Mutating a minibinder against a FeoA family protein from Sporomusaceae

The chemical problem at this site was its mixed character. The target offered exposed strand backbone that needed hydrogen bond partners, a hydrophobic patch beside a helix, and a cluster of arginines with glutamates nearby.

Target sequence: MKGVESMAEYLAVSHLKPGQRGRVVRLQTAEGKHIHKLTAFGLFPGAVVELEQTYPAFVLRLDRSRLAVDREIAGIILVNPIDG

Starting binder, 94 residues: SDEELIKRLKEKGLDALAEKAEEGTIKIYASKSDDGIKAYPYIEKKKGKKREPEEIVFIGLPEPVLPLSEFSEEEQEEILDQVIEQLEEYAKNQ

Folding the sequences together gives this model.
Amino acid sequence: MKGVESMAEYLAVSHLKPGQRGRVVRLQTAEGKHIHKLTAFGLFPGAVVELEQTYPAFVLRLDRSRLAVDREIAGIILVNPIDG
Amino acid sequence: SDEELIKRLKEKGLDALAEKAEEGTIKIYASKSDDGIKAYPYIEKKKGKKREPEEIVFIGLPEPVLPLSEFSEEEQEEILDQVIEQLEEYAKNQ
């Protein structure tokens, strides 16, 4: 049983399947120094993100960029999965 | 071109990945730190024509992360060794 209350409405982007998309809900603040850089490259609430690859880093496709992040950062990006 | 990557993939029996490498869809990046060199292969996903630049921004990983071509010949050998190991592991999990 996972942390159901923390995942009942949202998922970390790392829990998508490769090729799946999610709409960003929020970034948890555990890594404050990275938040500004993520936002500067388009990873902010409302953005659509596709998970492209999970190893050795998580590769996230945004509208105009790709971001490669570690598991900790991928774990703080909360999304609502999108069909398709 | 990545002739050496292709050769090594074929030698390991990773023919599907070798085909992707022949198509130019496996990009190799790496970073160098006090702990050594870490390789980051990326298997490119092509979604049609007229793709915007496919550069990757690395965040939260040891910086700088650079394309394979930015490293010395000896460093490239170490990076390729890691890439082959990582791609073997990737193939086992398919």

Nothing was measured, and both structures and outcomes were computed. In the starting model, the binder's third strand paired with target Arg66 and Ala68, while its second strand ran past target Gln53 and Pro56. Every mutation below was in the binder, and each variant was compared with the parent sequence, meaning the best design up to that point.

The first variant was E63L/Q86R. Binder Glu63 had only grazed target Lys37, while Gln86 rested on target Tyr55 and Pro56. As a result of the pair, predicted affinity decreased sharply. No reliable bound arrangement emerged, so I couldn't trace the loss to either mutation.

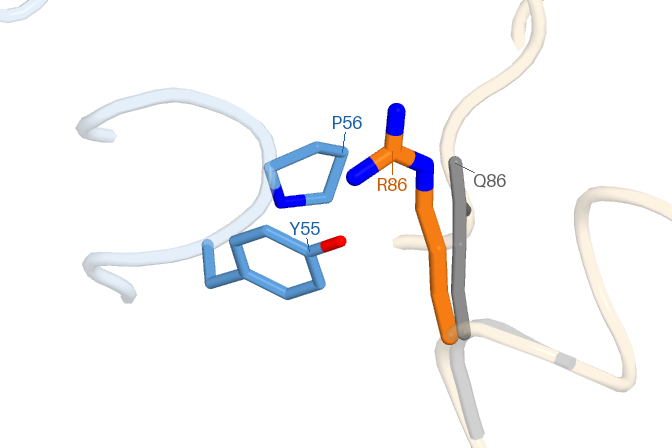
Q86R, overlaid on the parent's pose near target Tyr55 and Pro56, with the old side chain gray, the new one orange and target residues blue. The close-ups each come from a single predicted structure, whose polar contacts are dashed; only those that persist from model to model count as bonds in the text.

P41N/E54M replaced a second-strand proline, which lay against target Pro56 and made a backbone hydrogen bond to target Gln53, and a loop glutamate with no stable contact. I'd call it a winner for predicted binding, and it became the parent sequence. Asn41 kept the backbone bond and added a side-chain bond to Gln53, while Met54 settled against target Arg61 and Arg64 through Arg66. Pairing one amide with another plausibly helped, though the methionine may have contributed too.

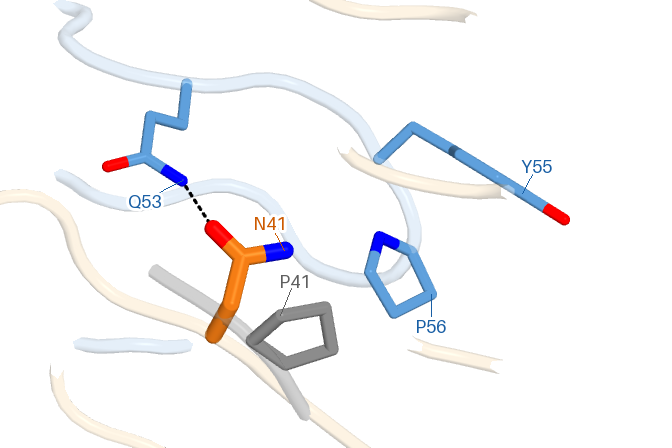
P41N with target Gln53, Tyr55 and Pro56.

L61W/E63D changed the loop after the third strand, where Leu61 touched target Ala68, Val69 and Asp70, and Glu63 skimmed target Lys37. When it came to modelled binding, things got much worse. Trp61 only brushed target Ala57, and Asp63 found no lasting partner. The indole was probably too bulky for the leucine's spot.

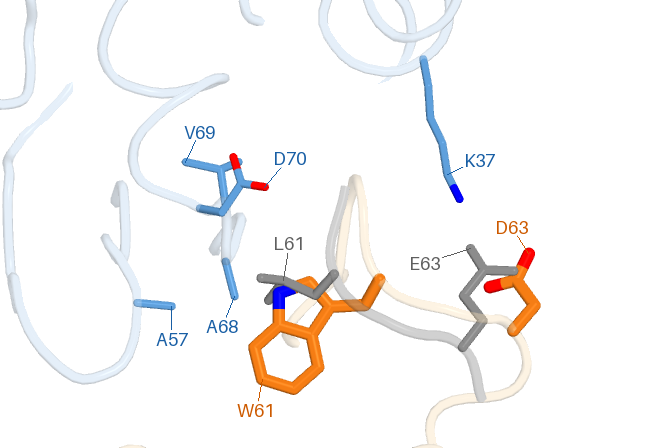
L61W/E63D with target Lys37, Ala57, Ala68, Val69 and Asp70.

M54V/V57P altered the methionine lying along target Arg61 and Arg64 through Arg66, and a valine that touched target Phe41 and paired its backbone with target Arg66 and Ala68. Predicted affinity fell steeply as a result. Val54 made no steady contact, and Pro57 still reached Phe41 but lost the bond to Arg66. Proline has no backbone NH to donate, which likely disrupted the strand pairing.

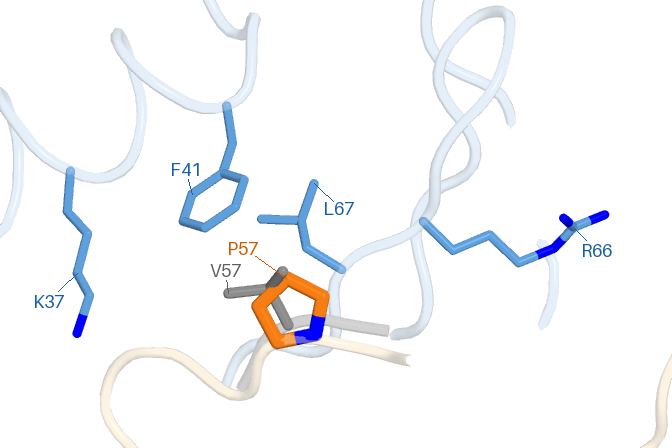
V57P with target Lys37, Phe41, Arg66 and Leu67.

K38F/I43Y swapped two second-strand residues: Lys38, at the fringe of target Pro56, and Ile43, whose backbone bonded to target Gln53. I'd call this a loser for predicted binding. Tyr43 kept that bond, but neither ring found steady packing. Binder Asn41 lost its side-chain bond to Gln53, and binder Tyr42 lost its contact with target Val59 and its bond to target Arg66, suggesting that the strand had been disturbed.

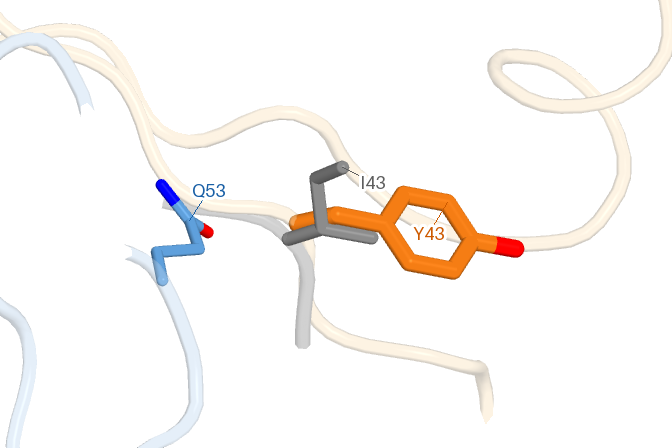
I43Y with target Gln53.

M54E/I59V restored the original glutamate in place of the methionine beside target Arg61 and Arg66, and shortened an isoleucine that sat against target His34, Lys37, Leu38 and Leu67. Here modelled binding got better, and both mutations were carried forward. Val59 kept Lys37, Leu38 and the backbone bond with target Ala68. Glu54 had no steady partner, but binder Pro53 now met target Arg61 and Ser65. The contacts didn't clearly explain the gain, though Met54 was evidently dispensable.

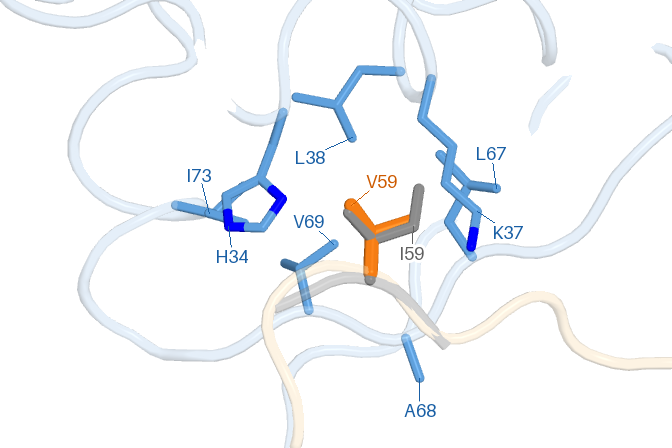
I59V with target His34, Lys37, Leu38, Leu67, Ala68, Val69 and Ile73.

Y42I/E55R removed a tyrosine that hydrogen-bonded to target Glu52 and Arg66 and leaned on target Gln53 and Val59, along with a glutamate in marginal contact with Arg66. As a result, predicted affinity increased, making this the new parent sequence. Ile42 kept only the Val59 contact. Arg55 lay against target Phe41 and Ser65 and formed a backbone bond with Arg66, and binder Lys45 gained a salt bridge to target Glu50. The longer strand pairing may have outweighed the tyrosine's lost bonds.

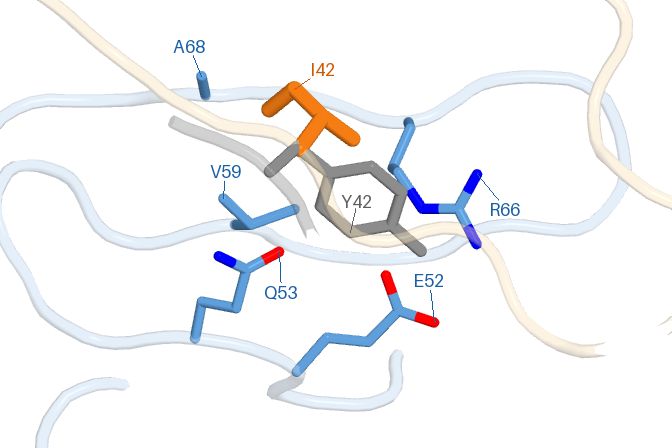
Y42I with target Glu52, Gln53, Val59, Arg66 and Ala68.

A39V/F58Q changed Ala39, which hardly reached target Pro56, and Phe58, which covered target Ala68 and bonded through its backbone to target Lys37. I'd call it a heavy loser in the predictions. The model gave no trustworthy complex. Losing the nonpolar cover over Ala68 or crowding position 39 could each have been responsible.

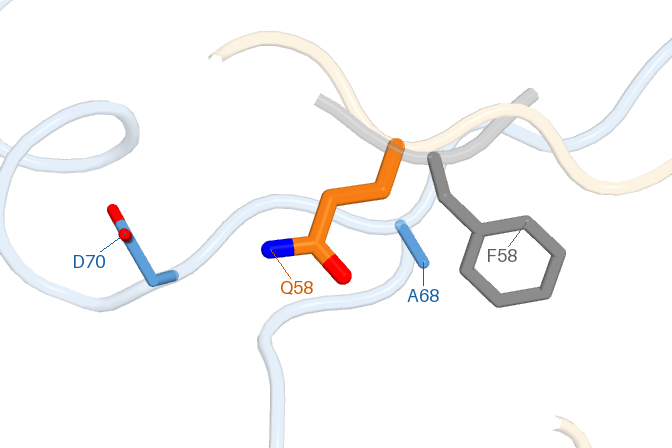
F58Q with target Ala68 and Asp70.

N41Q/I42W enlarged the asparagine bonded to target Gln53 and the isoleucine touching target Val59. Computed binding got far worse. Gln41 retained only its backbone bond, Trp42 lay on target Arg66 instead of Val59, and the binder's Lys45 salt bridge to target Glu50 disappeared. An extra methylene may have put the amide out of position, and the indole may have been too large.

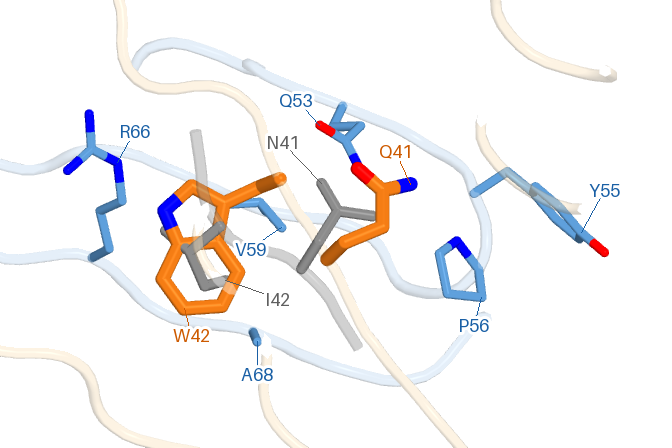
N41Q/I42W with target Gln53, Tyr55, Pro56, Val59, Arg66 and Ala68.

E52R/R55L reversed the charge of binder Glu52, salt-bridged to target Arg66, and replaced the arginine resting on target Phe41 and Ser65. Predicted affinity decreased as a result. Leu55 kept Phe41 and the backbone bond to Arg66 but lost Ser65, while Arg52 ended up near target Arg64. Charge repulsion was a likely cost, even though binder Glu54 picked up salt bridges to target Arg61 and Arg66.

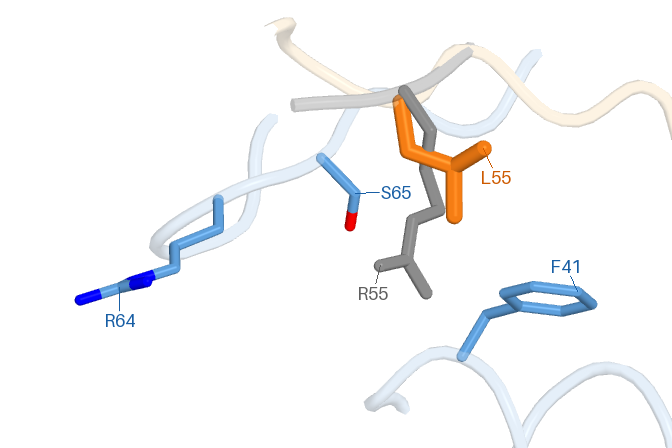
R55L with target Phe41, Arg64 and Ser65.

N41R/Y90Q changed two binder residues facing target Gln53, the hydrogen-bonding asparagine and a helix tyrosine packed against it. I'd call this a big loser for modelled binding. Arg41 kept its backbone bond, but its side chain reached to the backbone of target Tyr55. Gln90 held no contact, and binder Ile43 stopped packing on Gln53. Stripping away Gln53's partners probably mattered.

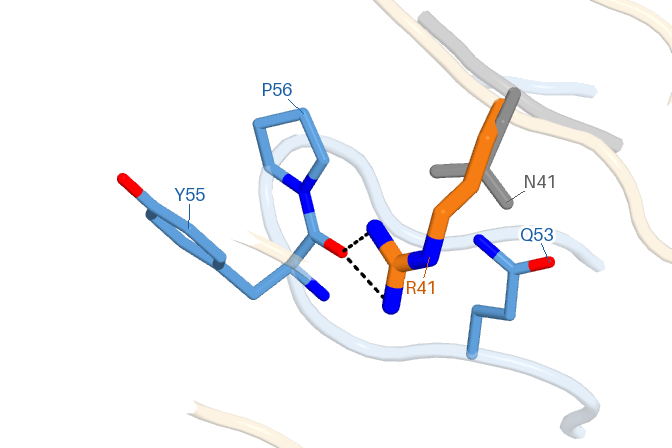
N41R with target Gln53, Tyr55 and Pro56.

A39L/R55H altered the alanine at the edge of target Pro56 and the arginine that touched target Phe41 and Ser65 and paired with target Arg66. Predicted binding got much worse, and no dependable pose was found. Both attempts to enlarge Ala39 had now ended this way, hinting at limited room, although each had carried a second mutation.

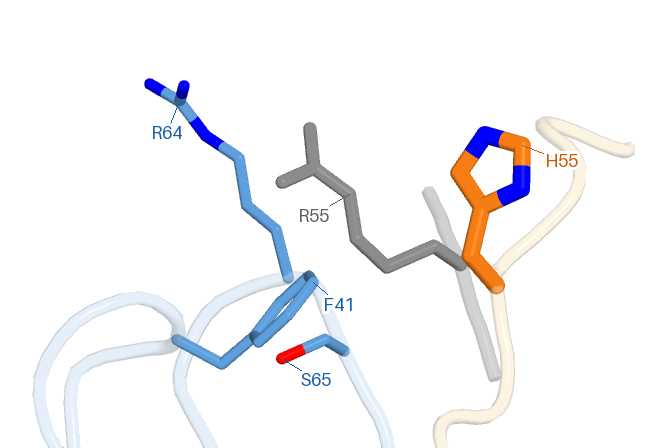
R55H with target Phe41, Arg64 and Ser65.

N41D/P53D put aspartates in place of the asparagine bonded to target Gln53 and a loop proline nestled against target Arg61, Arg64, Ser65 and Arg66. As a result, computed affinity went down. Asp41 preserved both kinds of bond to Gln53, but Asp53 merely grazed Arg64, and binder Arg51 lost its backbone bond to Arg61. The proline's shape seemed more useful here than another negative charge.

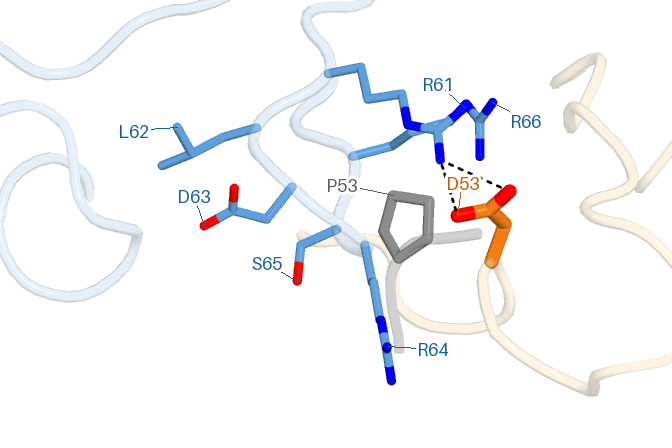
P53D with target Arg61, Leu62, Asp63, Arg64, Ser65 and Arg66.

I42V/V59I shortened the isoleucine on target Val59 and lengthened the binder's own Val59, which in this parent touched target His34, Lys37, Leu38, Val69 and Ile73. I'd call it neutral for predicted binding, and the parent sequence stayed. Val42 only skimmed target Gln53 and Arg66, while Ile59 filled much the same patch, trading Val69 for Leu67. Either branched residue apparently suited position 59, unless the mutations offset each other.

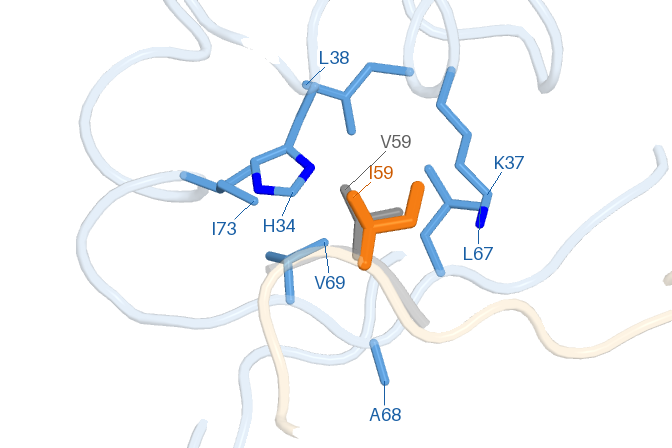
V59I with target His34, Lys37, Leu38, Leu67, Ala68, Val69 and Ile73.

I42N/V57W replaced the isoleucine against target Val59 and the strand-pairing valine against target Phe41 and Leu67. Modelled binding got far worse. Asn42 bonded to target Gln53, but binder Asn41 lost its backbone bond there. Trp57 kept the strand pairing and Phe41 but lost Leu67, so I suspect the large ring fitted poorly.

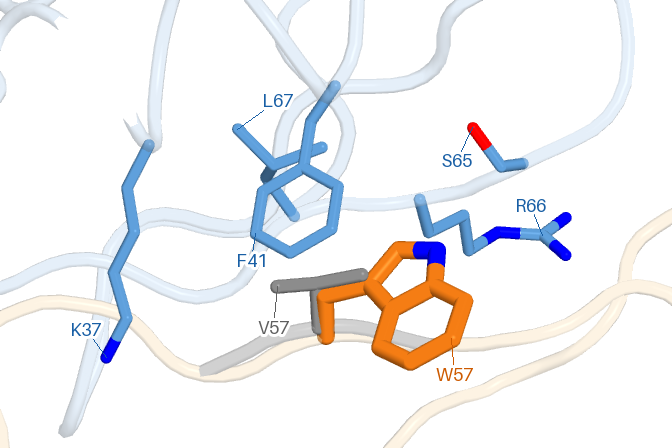
V57W with target Lys37, Phe41, Ser65, Arg66 and Leu67.

E52L/F58P removed the glutamate salt-bridged to target Arg66 and the phenylalanine over target Ala68. Predicted affinity dropped sharply as a result. Leu52 had no steady partner, and Pro58 kept the backbone bond to target Lys37 but left Ala68. Binder Tyr40 and Ile43 also lost contacts, with target Ala57 and Gln53 respectively. A proline in mid-strand may have distorted the neighboring strand too.

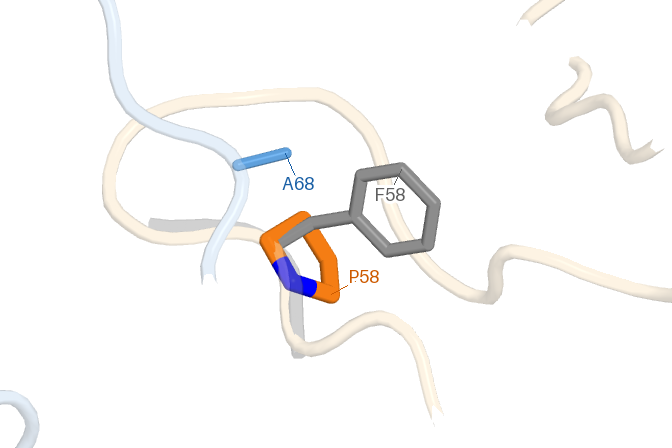
F58P with target Ala68.

K50R/F58Y made conservative changes to a loop lysine near the like-charged target Arg61 and to the phenylalanine covering target Ala68. I'd call it a major loser for predicted binding. Arg50 made no stable contact, and Tyr58 kept the phenylalanine's contacts, while binder Pro53 and Glu54 lost their packing and salt bridge with target Arg64. Those modest changes didn't explain so large a drop.

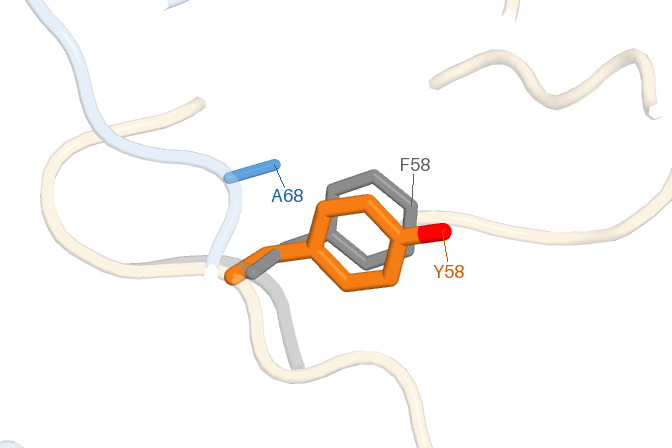
F58Y with target Ala68.

K45D/I56Y flipped the charge of the lysine paired with target Glu50 and enlarged an isoleucine lying on target Arg66. When it came to computed binding, the variant got worse. Asp45 bridged to target Arg61 instead, and Tyr56 stayed on Arg66. Binder Arg55 gained a backbone bond with target Arg64, but binder Pro53 lost its packing there. The new bonds apparently didn't repay what was lost.

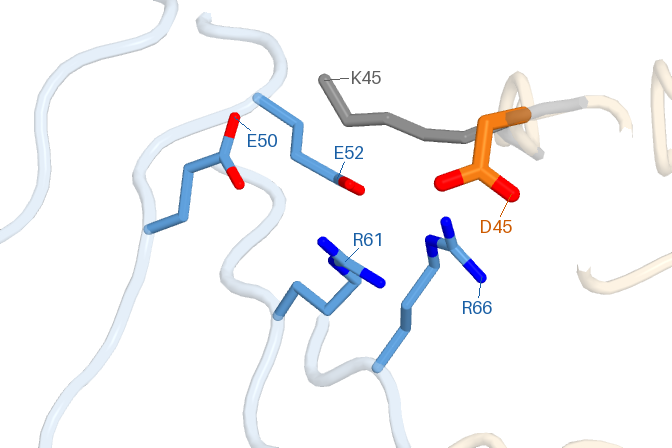
K45D with target Glu50, Glu52, Arg61 and Arg66.

The best design overall was the parent sequence established by Y42I/E55R, which differed from the start by P41N/Y42I/E55R/I59V. Its predicted binding was far better than the start's, and its interface was modelled with confidence.

Final sequence: SDEELIKRLKEKGLDALAEKAEEGTIKIYASKSDDGIKAYNIIEKKKGKKREPERIVFVGLPEPVLPLSEFSEEEQEEILDQVIEQLEEYAKNQ

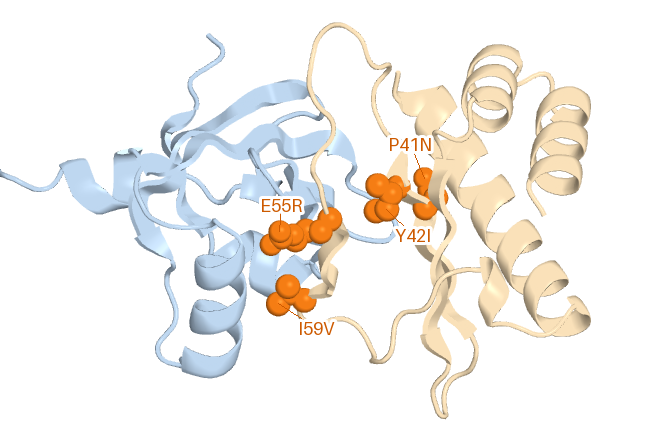
The final complex, with the target pale blue, the binder pale orange and side chains that differ from the start as orange spheres.

Because mutations came in pairs, the preferences at single positions remain inferences. Above all, the predictions favored unbroken backbone pairing of binder positions 55, 57 and 59 with target Arg66 and Ala68. The preferred side chains were arginine at 55 and valine at 57 against target Phe41, phenylalanine at 58 over target Ala68, valine or isoleucine at 59 by target Leu38, and leucine at 61 by target Val69.

On the second strand, they favored a short hydrogen-bonding residue at 41, best seen with asparagine, and a compact branched one at 42. Binder Ile43 and Tyr90 packed against target Gln53, and Tyr40 and Gln86 against target Pro56. In the loop, the favored arrangement had binder Lys45 facing target Glu50, and binder Glu52 and Glu54 meeting the target's arginines with Pro53 between them. The predictions argued against prolines at 57 or 58, tryptophan at 42, 57 or 61, longer side chains at 39 or 41, and charge reversals at 45 or 52.